The starting design is a helical minibinder of 63 residues set against guanosine-3',5'-bis(diphosphate) 3'-pyrophosphohydrolase MESH1. All structures and outcomes described here come from computation, not from experiment.

Target sequence: APPPGEQPQRRLGGGDRDGNAEGLHLIEHLLCTRLCARHLSCLSLTTTRGGVARILTHEAGVTDIVVLQAALLHDTVEDTDTTLDEVELHFGAQVRRLVEEVTDDKTLPQLERKRLQVEQAPHSSPGAKLVKLADKLYNLRDLSRCTPEGWSEHRVQEYFEWAAQVVKGLQGTNRQLEEALKQLFKERGLTL

Starting binder sequence: SSEERFRRLFIFLLVTIILQLIKNEDNPEIRRKLMDIIERLKKADSVEEIRELQEETQEVMKQ

The binder engages through its first and third helices. On helix 1, Phe6 and Phe10 rest against target His90, while binder Leu9, Phe12, Leu13 and Ile17 cover a largely nonpolar surface that includes target Leu45, Leu68, Leu72 and Phe91. Farther along, binder Gln20 meets target Arg54, and binder Lys23 pairs with target Asp18. Helix 3 lies over target Thr63 and Ile65, with binder Arg51 and Gln58 hydrogen bonding to the target backbone. Each variant is built on the best design so far, called the incumbent, and compared with it.

In comparison to the starting design, the binder carrying K42L shows a predicted loss of affinity. Lys42, on helix 2, has no lasting contact with the target. The leucine reaches target Leu31 and its backbone bonds to target Arg34, but binder Gln58 loses its hydrogen bond to target Thr63. The new contacts may come at the expense of the existing fit, and the swap is dropped.

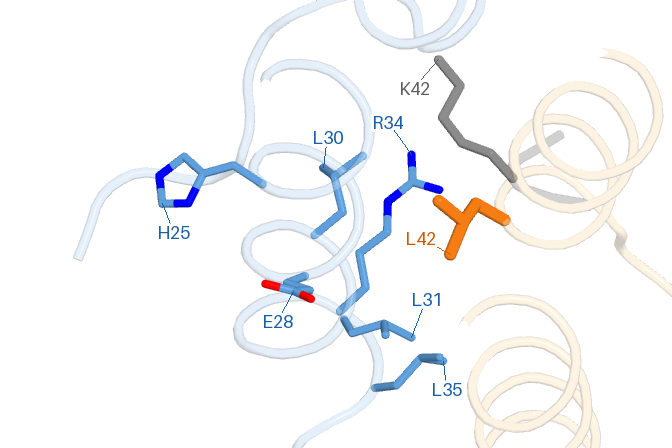
K42L near target Leu31 and Arg34, with the old side chain gray, the new one orange and target residues blue. The close-ups each come from a single predicted structure, whose polar contacts are dashed; the description keeps to bonds found in a majority of the models.

On a first look, L13V seems to help predicted binding greatly. In the middle of helix 1, Leu13 touches target Leu45, Leu72, Leu73 and Phe91; valine keeps Leu72 and Phe91 and adds Gln69. The binder shifts, bringing its Leu14 against target Gln69 and its Leu21 against target Leu68. A shorter nonpolar side chain probably lets the helix settle more comfortably on this surface. This variant becomes the incumbent.

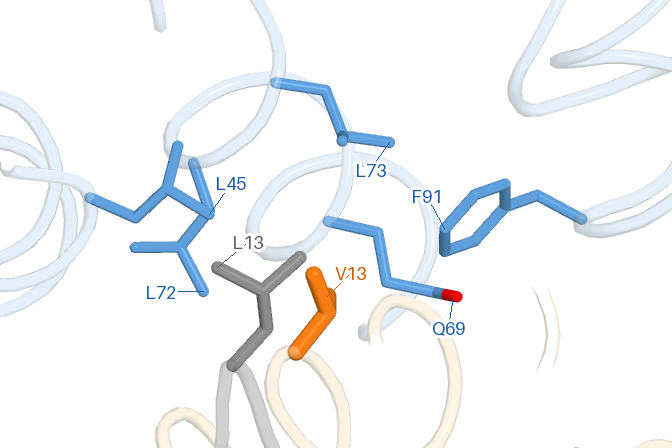
L13V among target Leu45, Gln69, Leu72, Leu73 and Phe91.

Taken as a whole, the F6I+R51H variant may well bind less tightly than the incumbent, according to the model. Isoleucine at binder position 6 keeps target Glu86 and His90 but no longer reaches Thr82. On helix 3, Arg51 bonds to the backbone of target Glu88, Leu89 and His90, whereas histidine reaches only His90. Both swaps shorten a side chain, and either could be responsible. Neither is kept.

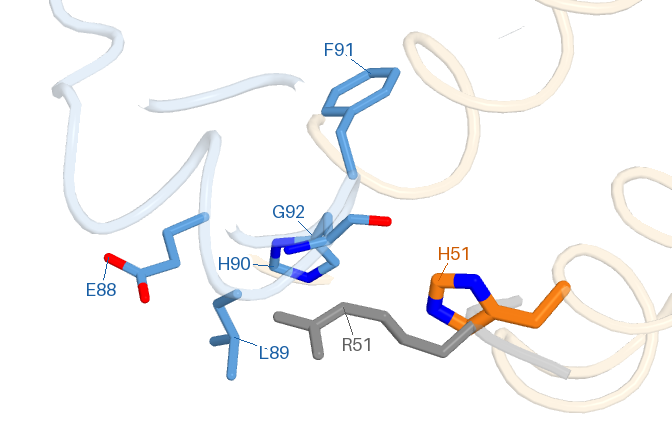
R51H beside target Glu88, Leu89 and His90.

Relative to the incumbent, the binder carrying L21I+R51K shows a large loss of predicted affinity. Binder Leu21 normally lies against target Thr63 and Leu68, and binder Arg51 holds the target backbone around Leu89. The variant cannot be placed reliably on the target, so there are no new contacts to explain the result. Both swaps look conservative, though one moves a branch point and the other removes the guanidinium group. The incumbent stands.

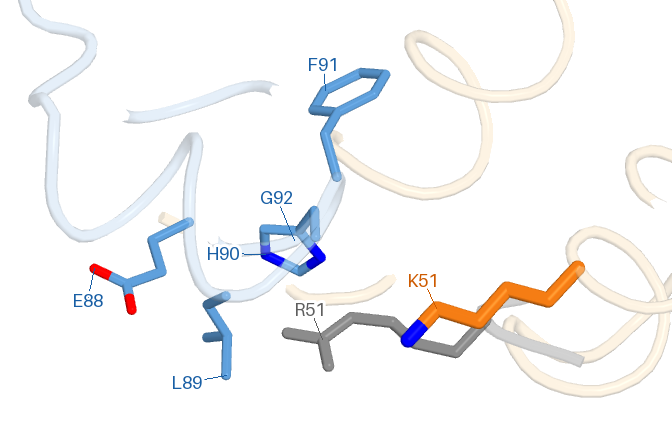
R51K beside the target stretch from Glu88 to Gly92.

The swap I22A seems to hurt modelled binding. Neither isoleucine nor alanine at this helix 1 position holds a steady contact with the target. The binder nevertheless moves: its Leu14 leaves target Gln69 and its Arg51 loses bonds to target Glu88 and His90, despite gains elsewhere on helix 3. Ile22 may support the interface indirectly, and it stays.

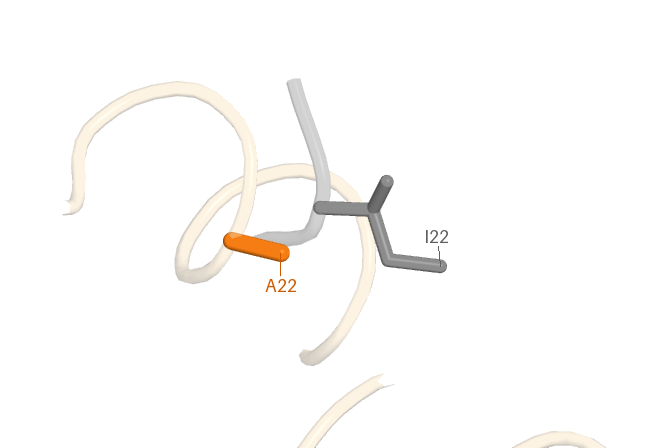
I22A on the binder, with no target residue near enough to be drawn.

The Q20Y+L21Y variant is expected to bind far less tightly than the incumbent. Binder Gln20 touches target Arg54 and Thr57; tyrosine there adds Leu45, Gly50 and Ala53, along with new hydrogen bonds. At binder position 21, tyrosine keeps target Thr63 but gives up Leu68, and binder Asn24 loses its bond to target Thr57. The rings may be too bulky for this end of helix 1 to seat well, though their separate effects are unknown. Both are discarded.

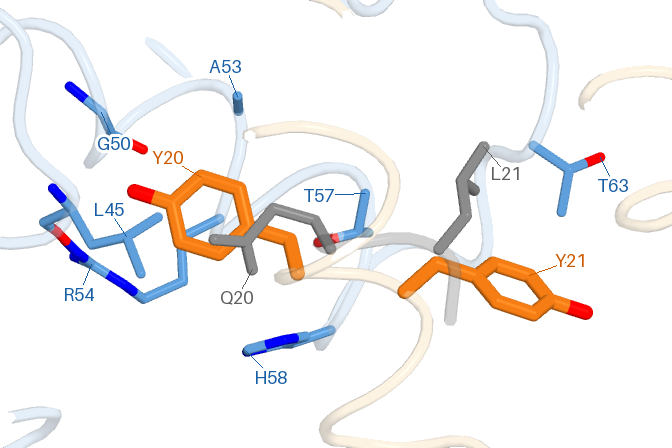
Q20Y+L21Y with target Gly50, Arg54, Thr57, His58 and Thr63.

Compared with the incumbent, the binder carrying F12K shows essentially no change in predicted affinity. Phe12, on helix 1, has no stable partner in the incumbent. Lysine bonds to the backbone of target Ser41 and lies against Cys42 and Leu45, but binder Leu21, Arg51 and Gln54 each give up contact elsewhere. The gains and losses appear to cancel, and the incumbent is unchanged.

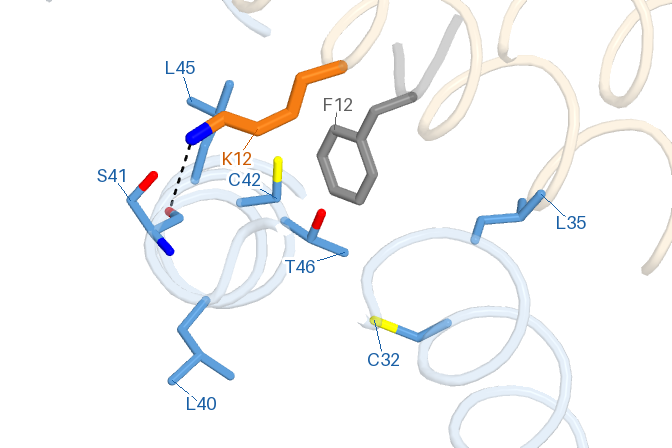
F12K near target Ser41, Cys42 and Leu45.

In the calculation, F6H seems to hurt binding. Binder Phe6 spans target Thr82, Glu86 and His90, while histidine draws in toward target Leu89 and His90 and hydrogen bonds to them. As the binder shifts, its Arg51 and Gln54 lose backbone bonds in that same region. The larger, nonpolar ring probably covers this patch better, and Phe6 remains.

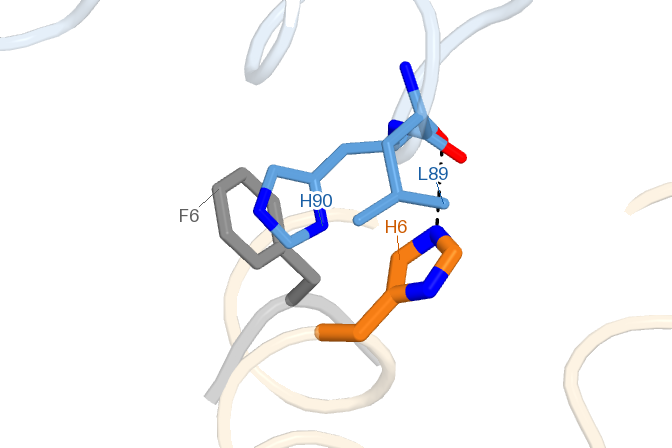
F6H beside target Leu89 and His90, with the old binder laid onto the new pose.

Taken alone, the L14I variant may well bind less tightly than the incumbent, as modelled. Both side chains rest on target Gln69 from helix 1. Binder Gln54 gains contact with target Ile65 and loses its bond to the backbone of target Phe91. That small exchange does not clearly explain the result, and Leu14 is retained.

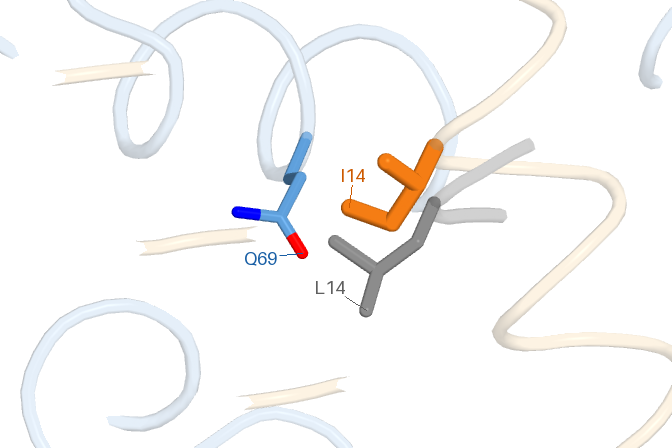
L14I next to target Gln69.

In comparison to the incumbent, the binder carrying F12K+K23E shows a predicted gain in affinity. Position 12 has no steady contact before or after. Near the end of helix 1, Lys23 only grazes target His58, whereas glutamate hydrogen bonds to it and forms a salt bridge with target Arg54. Because F12K alone is neutral on the same background, the gain probably comes from placing a negative charge beside that arginine. Both swaps pass into the new incumbent.

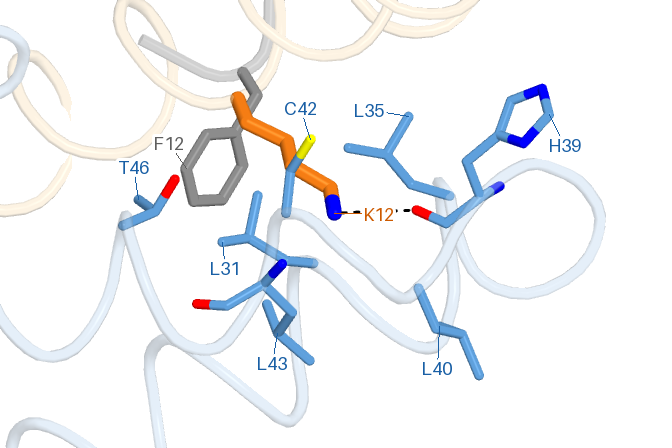
F12K with target His39, Leu40, Cys42 and Leu43.

The swap R5K seems neutral for predicted binding. Near the start of helix 1, neither arginine nor lysine keeps a contact with the target. The pose moves, but the positive charge is conserved, which may be why little else changes. The swap is not adopted.

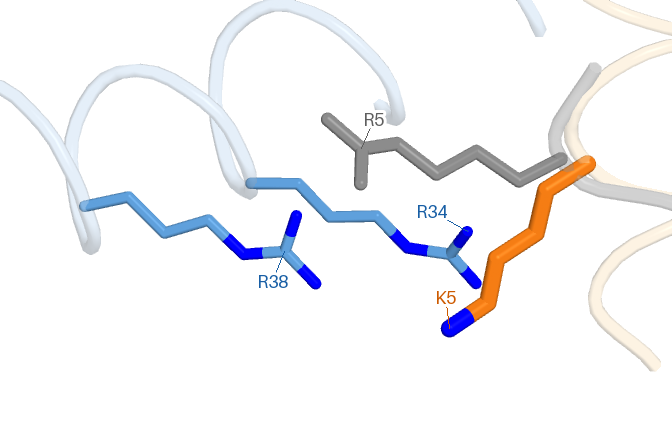
R5K with target Arg34 and Arg38, the old binder superimposed on the new pose.

The I17Y+R51S variant is predicted to bind far less tightly than the incumbent. Binder Ile17 ordinarily nestles among target Leu68, Gln69 and Leu72, and binder Arg51 bonds to the backbone of target Leu89. No dependable pose emerges for the variant. Tyrosine could crowd the first site and serine could fall short of the second, but both ideas are conjecture. The pair is set aside.

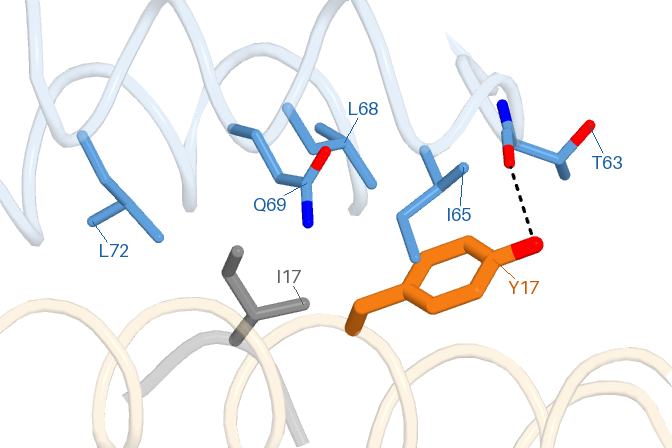
I17Y among target Ile65, Leu68, Gln69 and Leu72.

Against the incumbent, the binder carrying E23I shows a large loss of computed affinity. The salt bridge to target Arg54 and the hydrogen bond to target His58 disappear, leaving an isoleucine that merely brushes the histidine. This single swap supports the inference that the carboxylate is what makes position 23 useful. Glu23 stays.

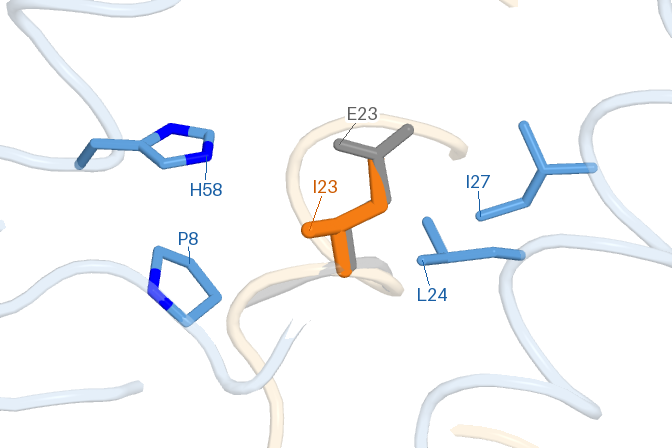
E23I with target Leu24, Ile27 and His58, the old binder laid onto the new pose.

The pair F10W+I17V seems to hurt predicted binding. Tryptophan preserves the contacts of binder Phe10 with target His90 and Phe91 and adds a hydrogen bond to target Gln69. Valine at binder position 17 trades target Leu72 for Ile65, and binder Arg51 lets go of target Leu89. Enlarging one side chain and shrinking another may tilt helix 1 unfavorably, but the effects cannot be separated. Neither swap is carried forward.

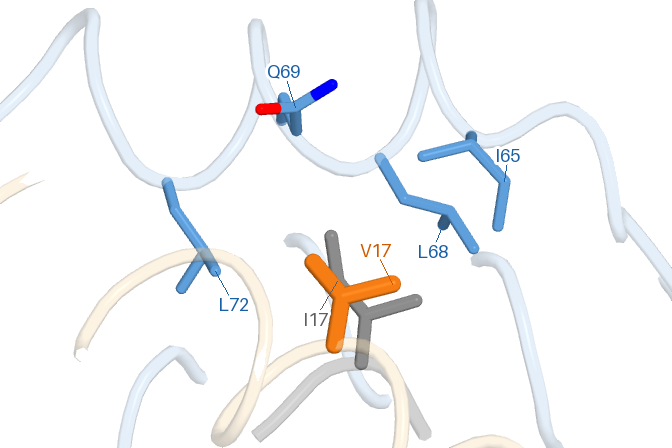
I17V with target Ile65, Leu68, Gln69 and Leu72.

By the prediction, the L14Y+L19A variant may well bind far less tightly than the incumbent. Binder Leu14 now only skims target Ile65; tyrosine lies against target Gln69 and bonds to it. Position 19, also on helix 1, has no steady target contact with either side chain. The pose shifts, and binder Gln58 loses its bond to the backbone of target Ile65. Added bulk or lost internal support could be the cause, and both leucines are kept.

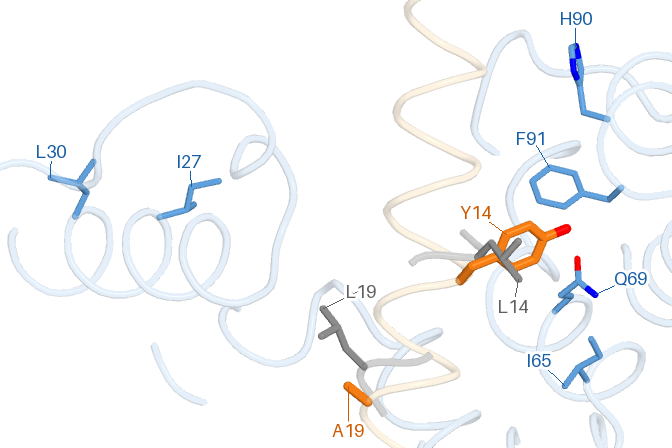
L14Y+L19A with target Ile27, Leu30, Ile65 and Gln69.

Relative to the incumbent, the binder carrying R7E shows a predicted loss of affinity. Neither residue at this early helix 1 position makes a lasting contact with the target. The charge reversal comes with a shift in pose, but the contacts do not explain the loss. Arg7 remains.

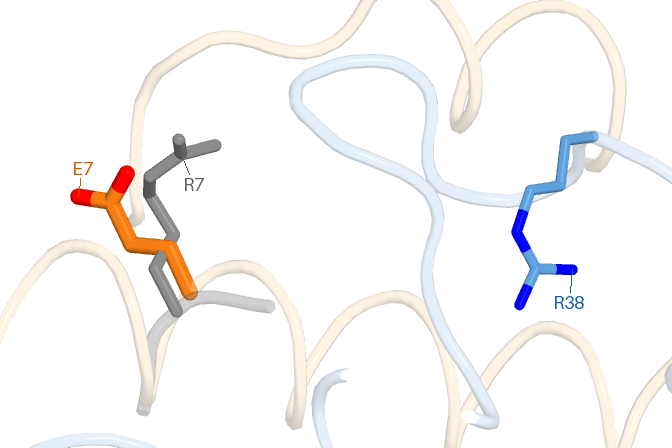
R7E with target Arg38.

The swap R5D seems to help predicted binding. Where binder Arg5 has no steady partner, aspartate rests against target His39. The helix adjusts so that binder Phe6 and Leu9 reach target Leu40 and binder Lys12 reaches target Leu45. Since lysine at position 5 makes no difference, a shorter side chain, a negative charge or both may let this end of the helix approach. This variant becomes the incumbent.

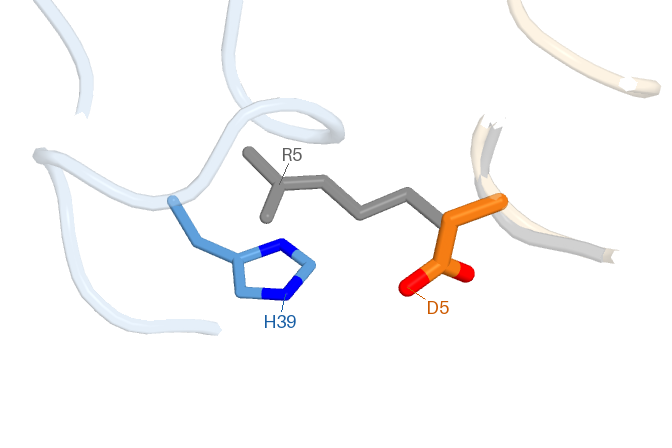
R5D beside target His39, with the old binder superimposed on the new pose.

The best design overall carries R5D+F12K+L13V+K23E. It is predicted to bind far better than the starting design, with a confidently modelled interface.

Final binder sequence: SSEEDFRRLFIKVLVTIILQLIENEDNPEIRRKLMDIIERLKKADSVEEIRELQEETQEVMKQ

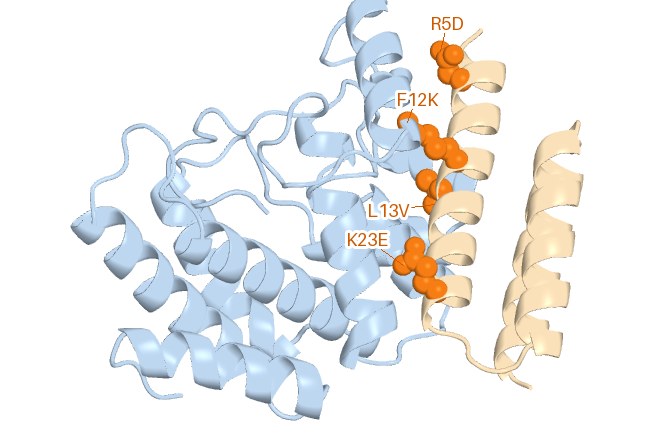
The final complex, with the target pale blue, the binder pale orange and the side chains that differ from the start as orange spheres.

For this target, the predictions favor a helix with a closely fitted nonpolar center and an acidic residue toward each end. At the center, binder position 13 does much better with valine than leucine, joining Ile17 against target Gln69 and Leu72. Binder Phe6, Leu9 and Phe10 cover the region of target Leu40, His90 and Phe91, with phenylalanine preferred to histidine at position 6. At the ends, binder Glu23 complements target Arg54 and His58, and binder Asp5 meets target His39. Binder Lys12 pairs with target Glu28 in the final model, although its swap shows no benefit alone.

The favored design also keeps binder Gln20, Leu21 and Asn24 around target Arg54 and Thr57. On helix 3, it keeps Arg51 bonded to the backbone of target Leu89, and binder Gln54, Thr57, Gln58 and Met61 over target Thr63 and Ile65.

The predictions disfavor losing the carboxylate at binder position 23. Variants with tyrosine at 14, 17, 20 or 21, or without Arg51, all fare worse, though none of those swaps is tested alone. Even binder Arg7, Leu14, Ile22 and Lys42, which touch the target little or not at all, are better kept than given the replacements tried. Across these variants, a new contact appears to matter less than how the whole binder sits once it is made.